Our target is eL33, a protein of the large ribosomal subunit from the archaeon Vulcanisaeta. Here is its sequence: MSTQIRTIKARIYSIRRGSIGYSRDAIIIVPGIETAIDAAKFINAKVIWRSKTGAEIIGSVLKVWGKHGQLLVRFRRGLPGQALGDTVDLIL

And here is the nanobody we start from: QLQLVESGGGLVQAGGSMRLSCAASRNIDDYIMGWHRQAPGKQRELVAKIYDDSAYYADSVKGRFTISRDNTKNTVYLQMNSLKVEDTAVYYCAANFIHYDATYWGQGTQVTVSS

This is the structural model for those sequences.
């Protein structure tokens, strides 16, 4: 049975810095998603950030963040500061 | 290894209610928990998922089903109200680890809704 993978573009809005426990967390925004209800479908979605050289850092959407449809993502490694504002792939 | 055991399934008349439980063998704080179902001849589909205070429901069950969890009991629940014949399926508990790619499934519990 074929399954269509859906890839959605999102942007890194902020990157949490500081303690080791929070260095892997980022807030992302998905264009067109403006409410917590609409954002909830992305819980557990895979997130991929790609550097200019093609290196990948993978994370997962944990939960809805706030009331305006932002998402908390935990990456498997810390993002470099230059990732702020970058586009990421969201895979459902 | 995380082990998941579903319970609470059975036979119910349309319009009725049923509560499924999923007992985990250890703490579930670091897992995205979910319920999936597979009807005969169909692909397994997501029903609901939850992490912390955020939950999502498939359109087909929204307003009728509620996912919840009790971390002190390492248990996730699915409250199913206003059941329809179309809800007949094997229901599976799933856990997705938040730190890296690891997914665990239970063995499933049968829910049969009769008209």
């Amino acid at each position: 049975m074929s399954t269509q993978i859906r890839t959605i573009k999102a942007r890194i809005y902020s990157i949490r810095r500081g303690s080791i426990g929070y260095s892997r967390d980022a807030i992302i925004i998905v264009p067109g998603i403006e409410t917590a209800i609409d954002a909830a479908k992305f819980i557990n979605a895979k997130v991929i950030w790609r550097s200019k050289t093609g290196a990948e850092i993978i994370g997962s959407v944990l939960k809805v963040w706030g009331k305006h449809g932002q998402l908390l993502v935990r990456f498997r490694r810390g993002l470099p500061g230059q990732a702020l504002g970058d586009t990421v792939d969201l895979i459902l | 290894q995380l082990q998941l055991v579903e319970s609470g399934g059975g036979l119910v008349q349309a319009g009725g209610s049923m509560r499924l439980s999923c007992a985990a063998s250890r703490n579930i704080d670091d897992y995205i928990m979910g319920w999936h179902r597979q009807a005969p001849g169909k692909q397994r589909e997501l029903v609901a998922k939850i992490y912390d205070d955020s939950a999502y429901y498939a359109d087909s069950v929204k307003g009728r089903f509620t996912i919840s969890r009790d971390n002190t009991k390492n248990t996730v629940y699915l409250q199913m109200n206003s059941l329809k014949v179309e809800d007949t399926a094997v229901y599976y508990c799933a856990a997705n680890f938040i730190h890296y790619d690891a997914t665990y499934w239970g063995q499933g519990t049968q829910v049969t809704v009769s008209s």

We number sequentially along each chain, without an antibody scheme. The site on the target takes in helical Ala40 and Lys41; strand residues Asn44, Lys46, Ser60 through Val64, and Arg74; and loop residues Arg24, Ile43 and Arg76. Nobody has measured binding here: the structures and outcomes are all computed. Each variant is made from, and compared with, the best design so far, which I'll call the working design.

We begin in the binder's CDR2. Following Y56K, the complex is predicted to show severely impaired binding. Tyr56 rests against the target's Ala40 and Lys41, and with lysine there, no reliable pose emerges. Probably a flexible, positive chain is a poor substitute for a broad ring, especially beside a target lysine. We keep the tyrosine.

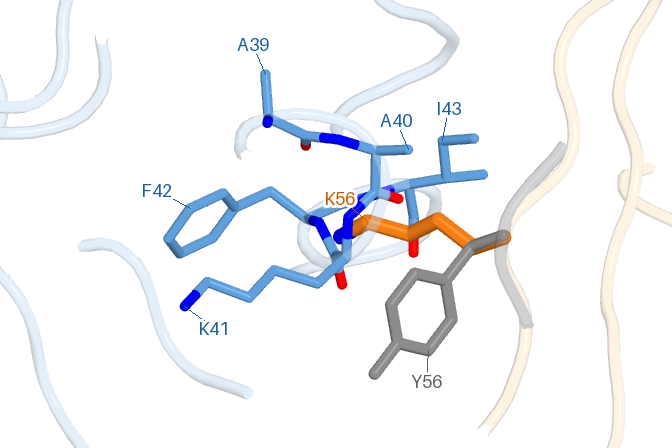
Y56K laid onto the earlier pose, with the old side chain gray, the new one orange, and target residues Ala39 through Ile43 blue. Each close-up shows one of several predicted models, with close polar atoms joined by dashes; the text follows the consensus of the predictions, so the two can differ.

Once Y100D is introduced in CDR3, the modelled interaction strengthens. Tyr100 only grazes the target's Arg76, and aspartate does the same. An acid near an arginine sounds attractive, but these contacts don't explain the gain. Asp100 goes into the working design.

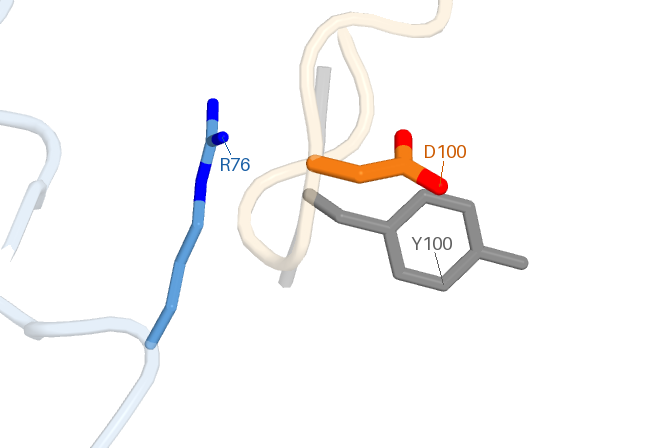
Y100D beside the target's Arg76.

The predicted consequence of K49W, in CDR2, is greatly weakened binding. Lys49 hydrogen-bonds to the target's backbone at Lys41 and Ile43, and lies against Ile43. With tryptophan, the binder can't be placed with confidence. Lysine's slender chain delivers an amino group to backbone oxygens, a job a bulky ring is unlikely to manage.

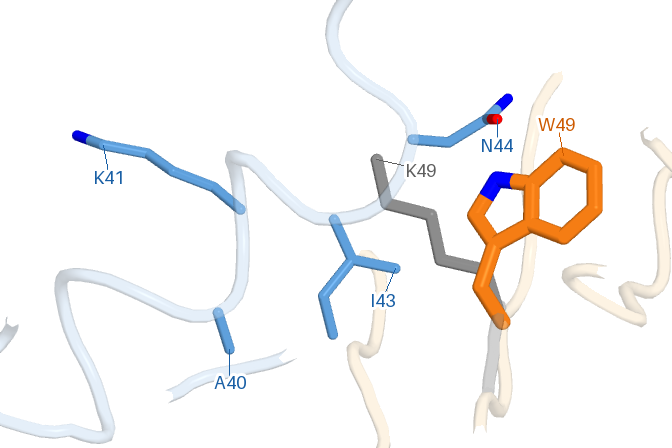
K49W laid onto the earlier pose, near target residues Ala40, Lys41, Ile43 and Asn44.

There is reason to expect that I98P, in CDR3, makes binding weaker. Proline still touches the target's Leu62, as isoleucine does, but its neighbors change partners. The binder's His99 gains contact with target Gly59 and Arg76 and a backbone hydrogen bond to Ser60, while the binder's Asp101 loses its salt bridge to Arg76. That loss may outweigh the gains.

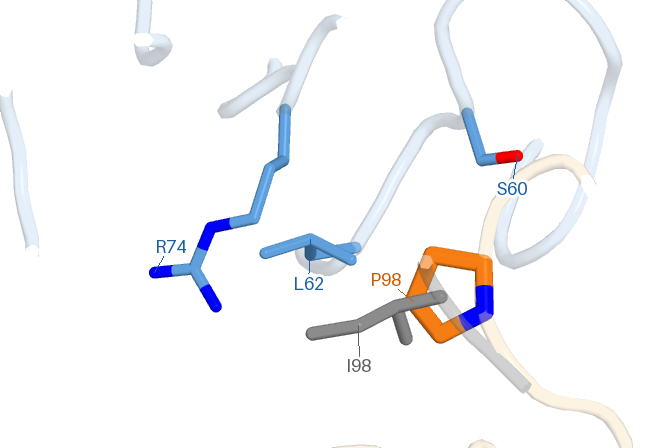
I98P with target residues Ser60, Leu62 and Arg74.

Following I98Q, the computed complex shows impaired binding. Glutamine keeps the contact with target Leu62 and adds a hydrogen bond to Arg74. Yet the binder's His99 picks up the same contacts as with proline, and Asp101 again lets go of target Arg76. So isoleucine may help hold the loop in a shape that allows that bridge. Ile98 stays.

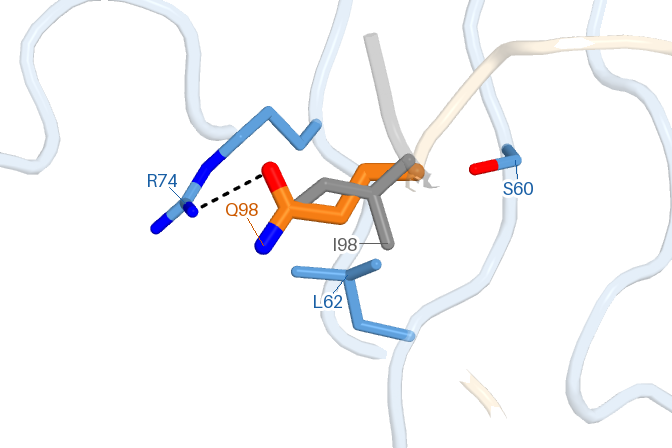
I98Q with target residues Ser60, Leu62 and Arg74.

Once K49G is introduced, the predicted interaction weakens sharply, and no dependable pose is found. Glycine has no side chain to reach the target's backbone at Lys41 and Ile43. Since both a larger and a smaller residue fare badly, lysine's particular reach and hydrogen bonding seem to be what count.

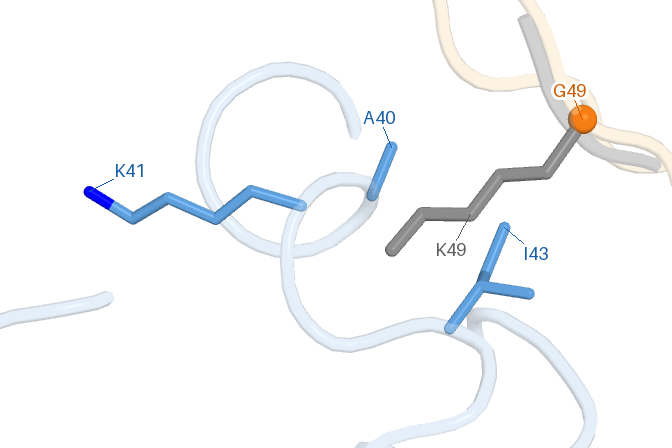
K49G laid onto the earlier pose, near target residues Ala40, Lys41 and Ile43.

The expected consequence of D100R is strengthened binding. Arginine, like the aspartate it replaces, merely brushes the target's Arg76. Notice that we have reversed the charge and improved again, so simple attraction to Arg76 cannot account for this position, and the contacts offer no other answer. The working design now carries Arg100.

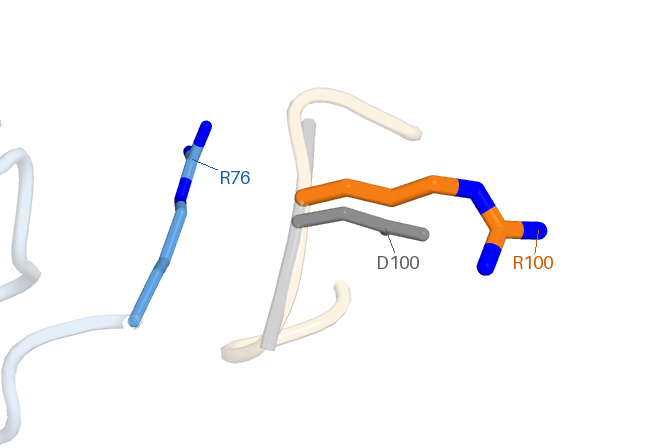
D100R beside the target's Arg76.

There is reason to expect that A55V, in CDR2, makes binding much weaker. Ala55 makes only glancing contact with target Ala40 and Ile43, yet valine leaves the binder's placement uncertain. Such light contact explains little, though a branched side chain might crowd the interface or bend the loop.

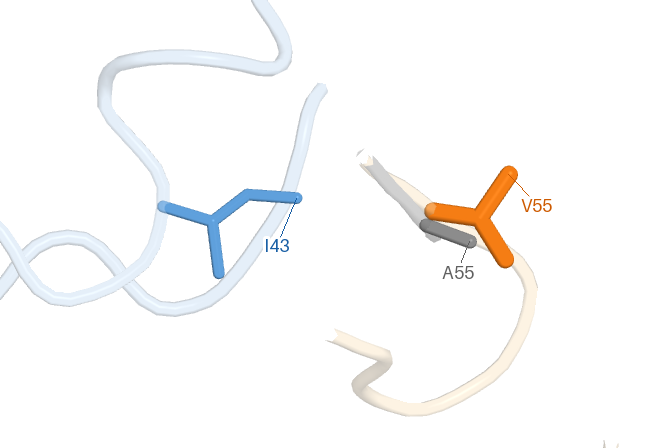
A55V beside the target's Ile43.

Following Y51F, also in CDR2, predicted binding is badly impaired. Tyr51 lies against the target's Leu62 and Lys63, whereas the phenylalanine variant has no trustworthy pose. All we have removed is a hydroxyl. That suggests the group matters, although no hydrogen bond to the target is seen that would tell us why.

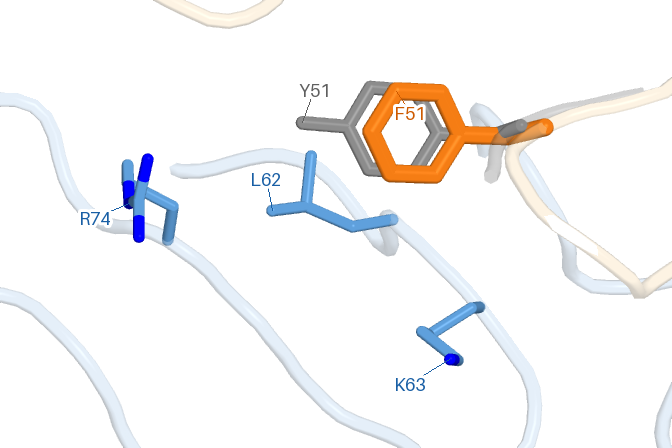
Y51F with target residues Leu62, Lys63 and Arg74.

Once S54W is introduced in the same loop, the modelled interaction weakens greatly. Ser54 nestles against target Lys63 and hydrogen-bonds to the backbone of Val64. Tryptophan yields no convincing complex, plausibly because its rings cannot fit where a small hydroxyl approaches the main chain.

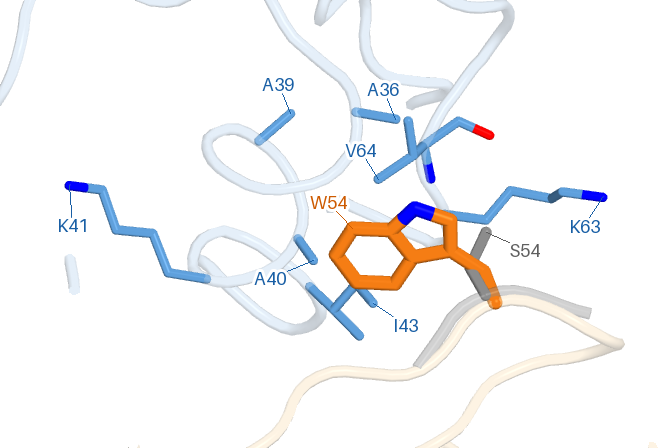
S54W laid onto the earlier pose, among target residues including Ala40, Ile43, Lys63 and Val64.

Now to CDR1, where the predicted consequence of I32Y is much weaker binding. Ile32 leans on the target's Asn44, and with tyrosine the pose is unresolved. A long aromatic side chain may simply be too much for the space that isoleucine fills.

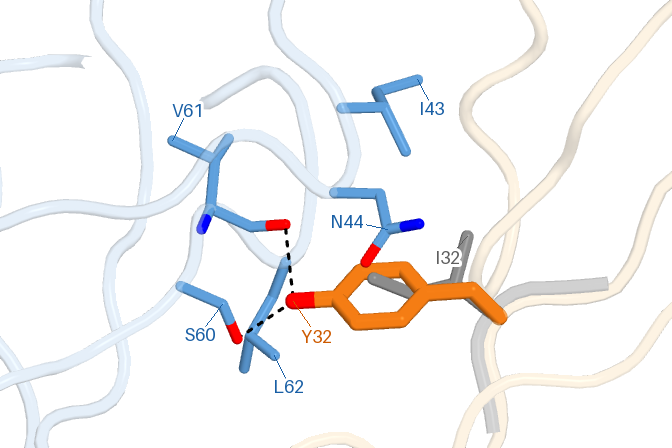
I32Y with target residues Ile43, Asn44 and Ser60 through Leu62.

We can expect D101Y, in CDR3, to make binding far weaker. In the working design, Asp101 forms salt bridges with the target's Lys46 and Arg76. The tyrosine variant cannot be positioned reliably. It takes away the negative charge between these basic residues and adds bulk, and either change could be responsible.

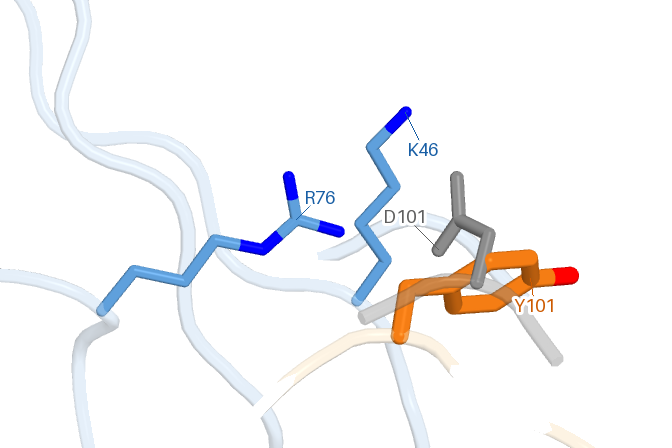
D101Y with the target's Lys46 and Arg76.

Following Y51R, the complex is predicted to bind far less well, and no clear arrangement emerges. The ring that covers target Leu62 and Lys63 gives way to a positive charge on an already basic surface. Repulsion may contribute, but neutral phenylalanine also does poorly, so this position seems to need ring and hydroxyl together.

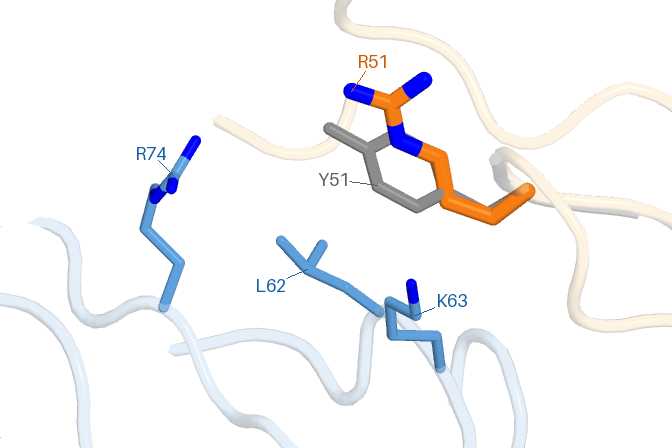
Y51R laid onto the earlier pose, near target residues Leu62, Lys63 and Arg74.

Once D53E is introduced in CDR2, the computed interaction weakens drastically. Asp53 makes a salt bridge with the target's Lys63. Glutamate keeps the charge and adds just one methylene, yet gives no credible pose. Charge alone is apparently insufficient; the shorter side chain may suit the geometry of the bridge or of the loop itself.

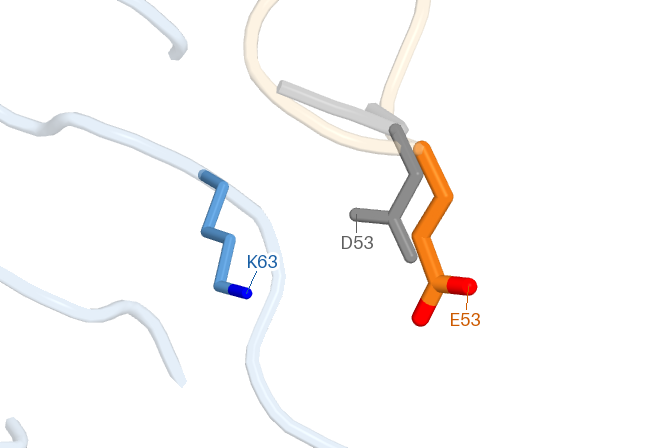
D53E beside the target's Lys63.

The modelled consequence of D101N is severely weakened binding, with the pose left in doubt. Asparagine is about the size of aspartate, but it cannot form salt bridges with target Lys46 and Arg76. Put this beside the tyrosine variant, and lost charge becomes the likelier common cause.

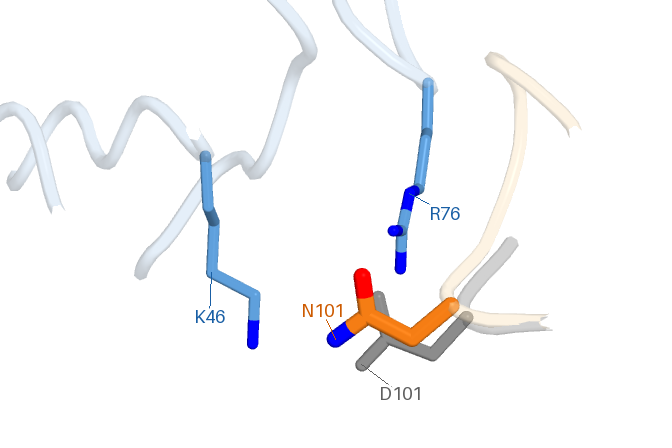
D101N laid onto the earlier pose, near the target's Lys46 and Arg76.

There is reason to expect that S54Y makes binding much weaker. The binder again lacks a well-defined placement. Tyrosine does have a hydroxyl, but carries it at the far end of a ring, presumably too far out to reproduce serine's bond to the target's Val64 backbone.

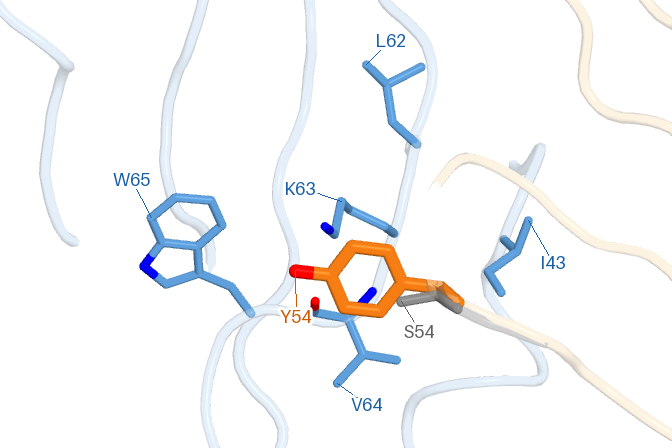
S54Y laid onto the earlier pose, near target residues Ile43 and Leu62 through Trp65.

Following I32V, the predicted complex shows heavily impaired binding. Here we do have a pose to inspect: valine retains isoleucine's contact with target Asn44 and also touches Ile43. Those contacts don't explain the drop. With tyrosine larger and valine smaller, the position may depend on isoleucine's exact shape.

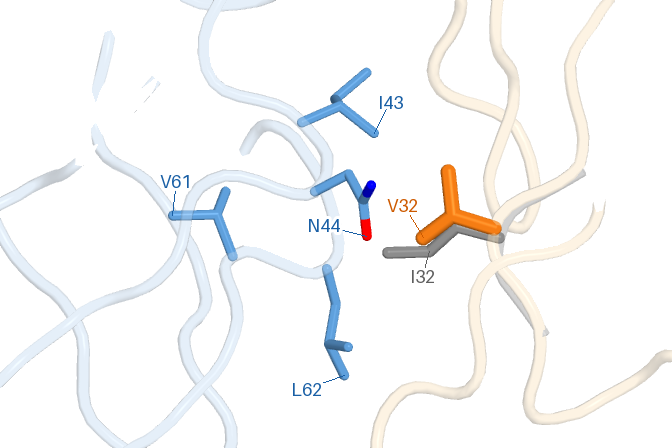
I32V with target residues Ile43, Asn44, Val61 and Leu62.

Once S54E is introduced, the interaction is expected to weaken greatly. You might think an acid would welcome the target's Lys63, but no reliable complex appears. All the replacements tried for Ser54 are larger, which points to a tight space where serine meets the backbone of target Val64.

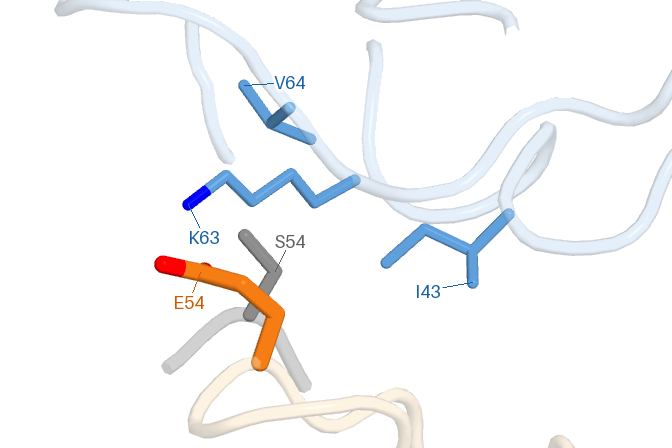
S54E with target residues Ile43, Lys63 and Val64.

The predicted consequence of H99Y, in CDR3, is strengthened binding. His99 hydrogen-bonds to the target's Arg24. Tyrosine preserves that bond, settles against Arg24 and Arg74, and adds a backbone hydrogen bond to Arg76. Aromatic rings pair well with arginine's flat charged group, so the larger ring plausibly makes better use of this patch. We keep Tyr99.

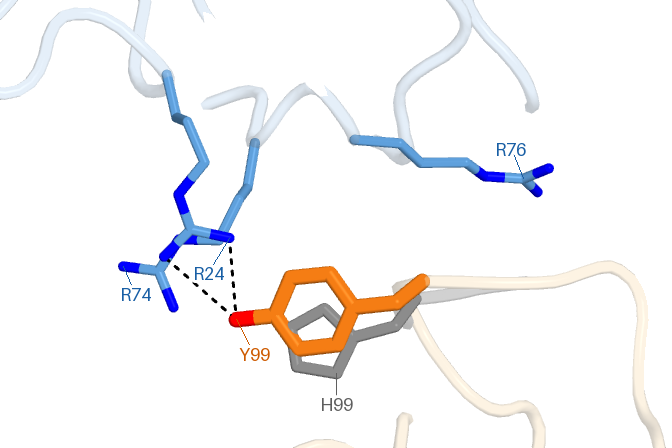
H99Y with target residues Arg24, Arg74 and Arg76.

That gives us the best design overall, which differs from the start by H99Y and Y100R. It is predicted to bind far better than the starting nanobody, through a confidently modelled interface. Its sequence is: QLQLVESGGGLVQAGGSMRLSCAASRNIDDYIMGWHRQAPGKQRELVAKIYDDSAYYADSVKGRFTISRDNTKNTVYLQMNSLKVEDTAVYYCAANFIYRDATYWGQGTQVTVSS

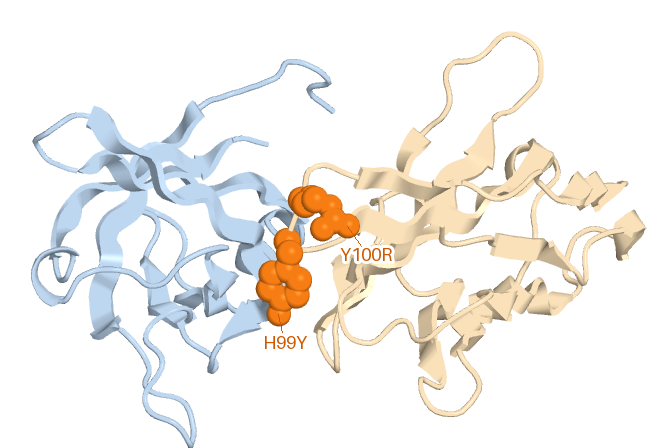
The whole final complex, with the target pale blue, the binder pale orange, and the side chains that differ from the start as orange spheres.

So what does this target want from a binder? In CDR2, the predictions favor a precise fit: Lys49 and a small Ser54 to hydrogen-bond to the target's backbone, Asp52 and Asp53 to pair with its Lys63, Tyr51 over its Leu62 and Lys63, and Tyr56 against its helix. They also prefer a compact alanine at binder position 55, and isoleucines at 32 and 98, facing target Asn44 and Leu62.

In CDR3, they favor a negative charge at 101 for the target's Lys46 and Arg76, and a tyrosine at 99 among its arginines. Arginine is the best of the residues tried at 100, for reasons the contacts leave open.

What they discourage is adding bulk at 32, 54 or 55, giving up the backbone bonds of Lys49, or trading Asp101's salt bridges for contacts elsewhere. And be wary of edits that look conservative: on this surface, a single hydroxyl or methylene can make a large difference to predicted binding.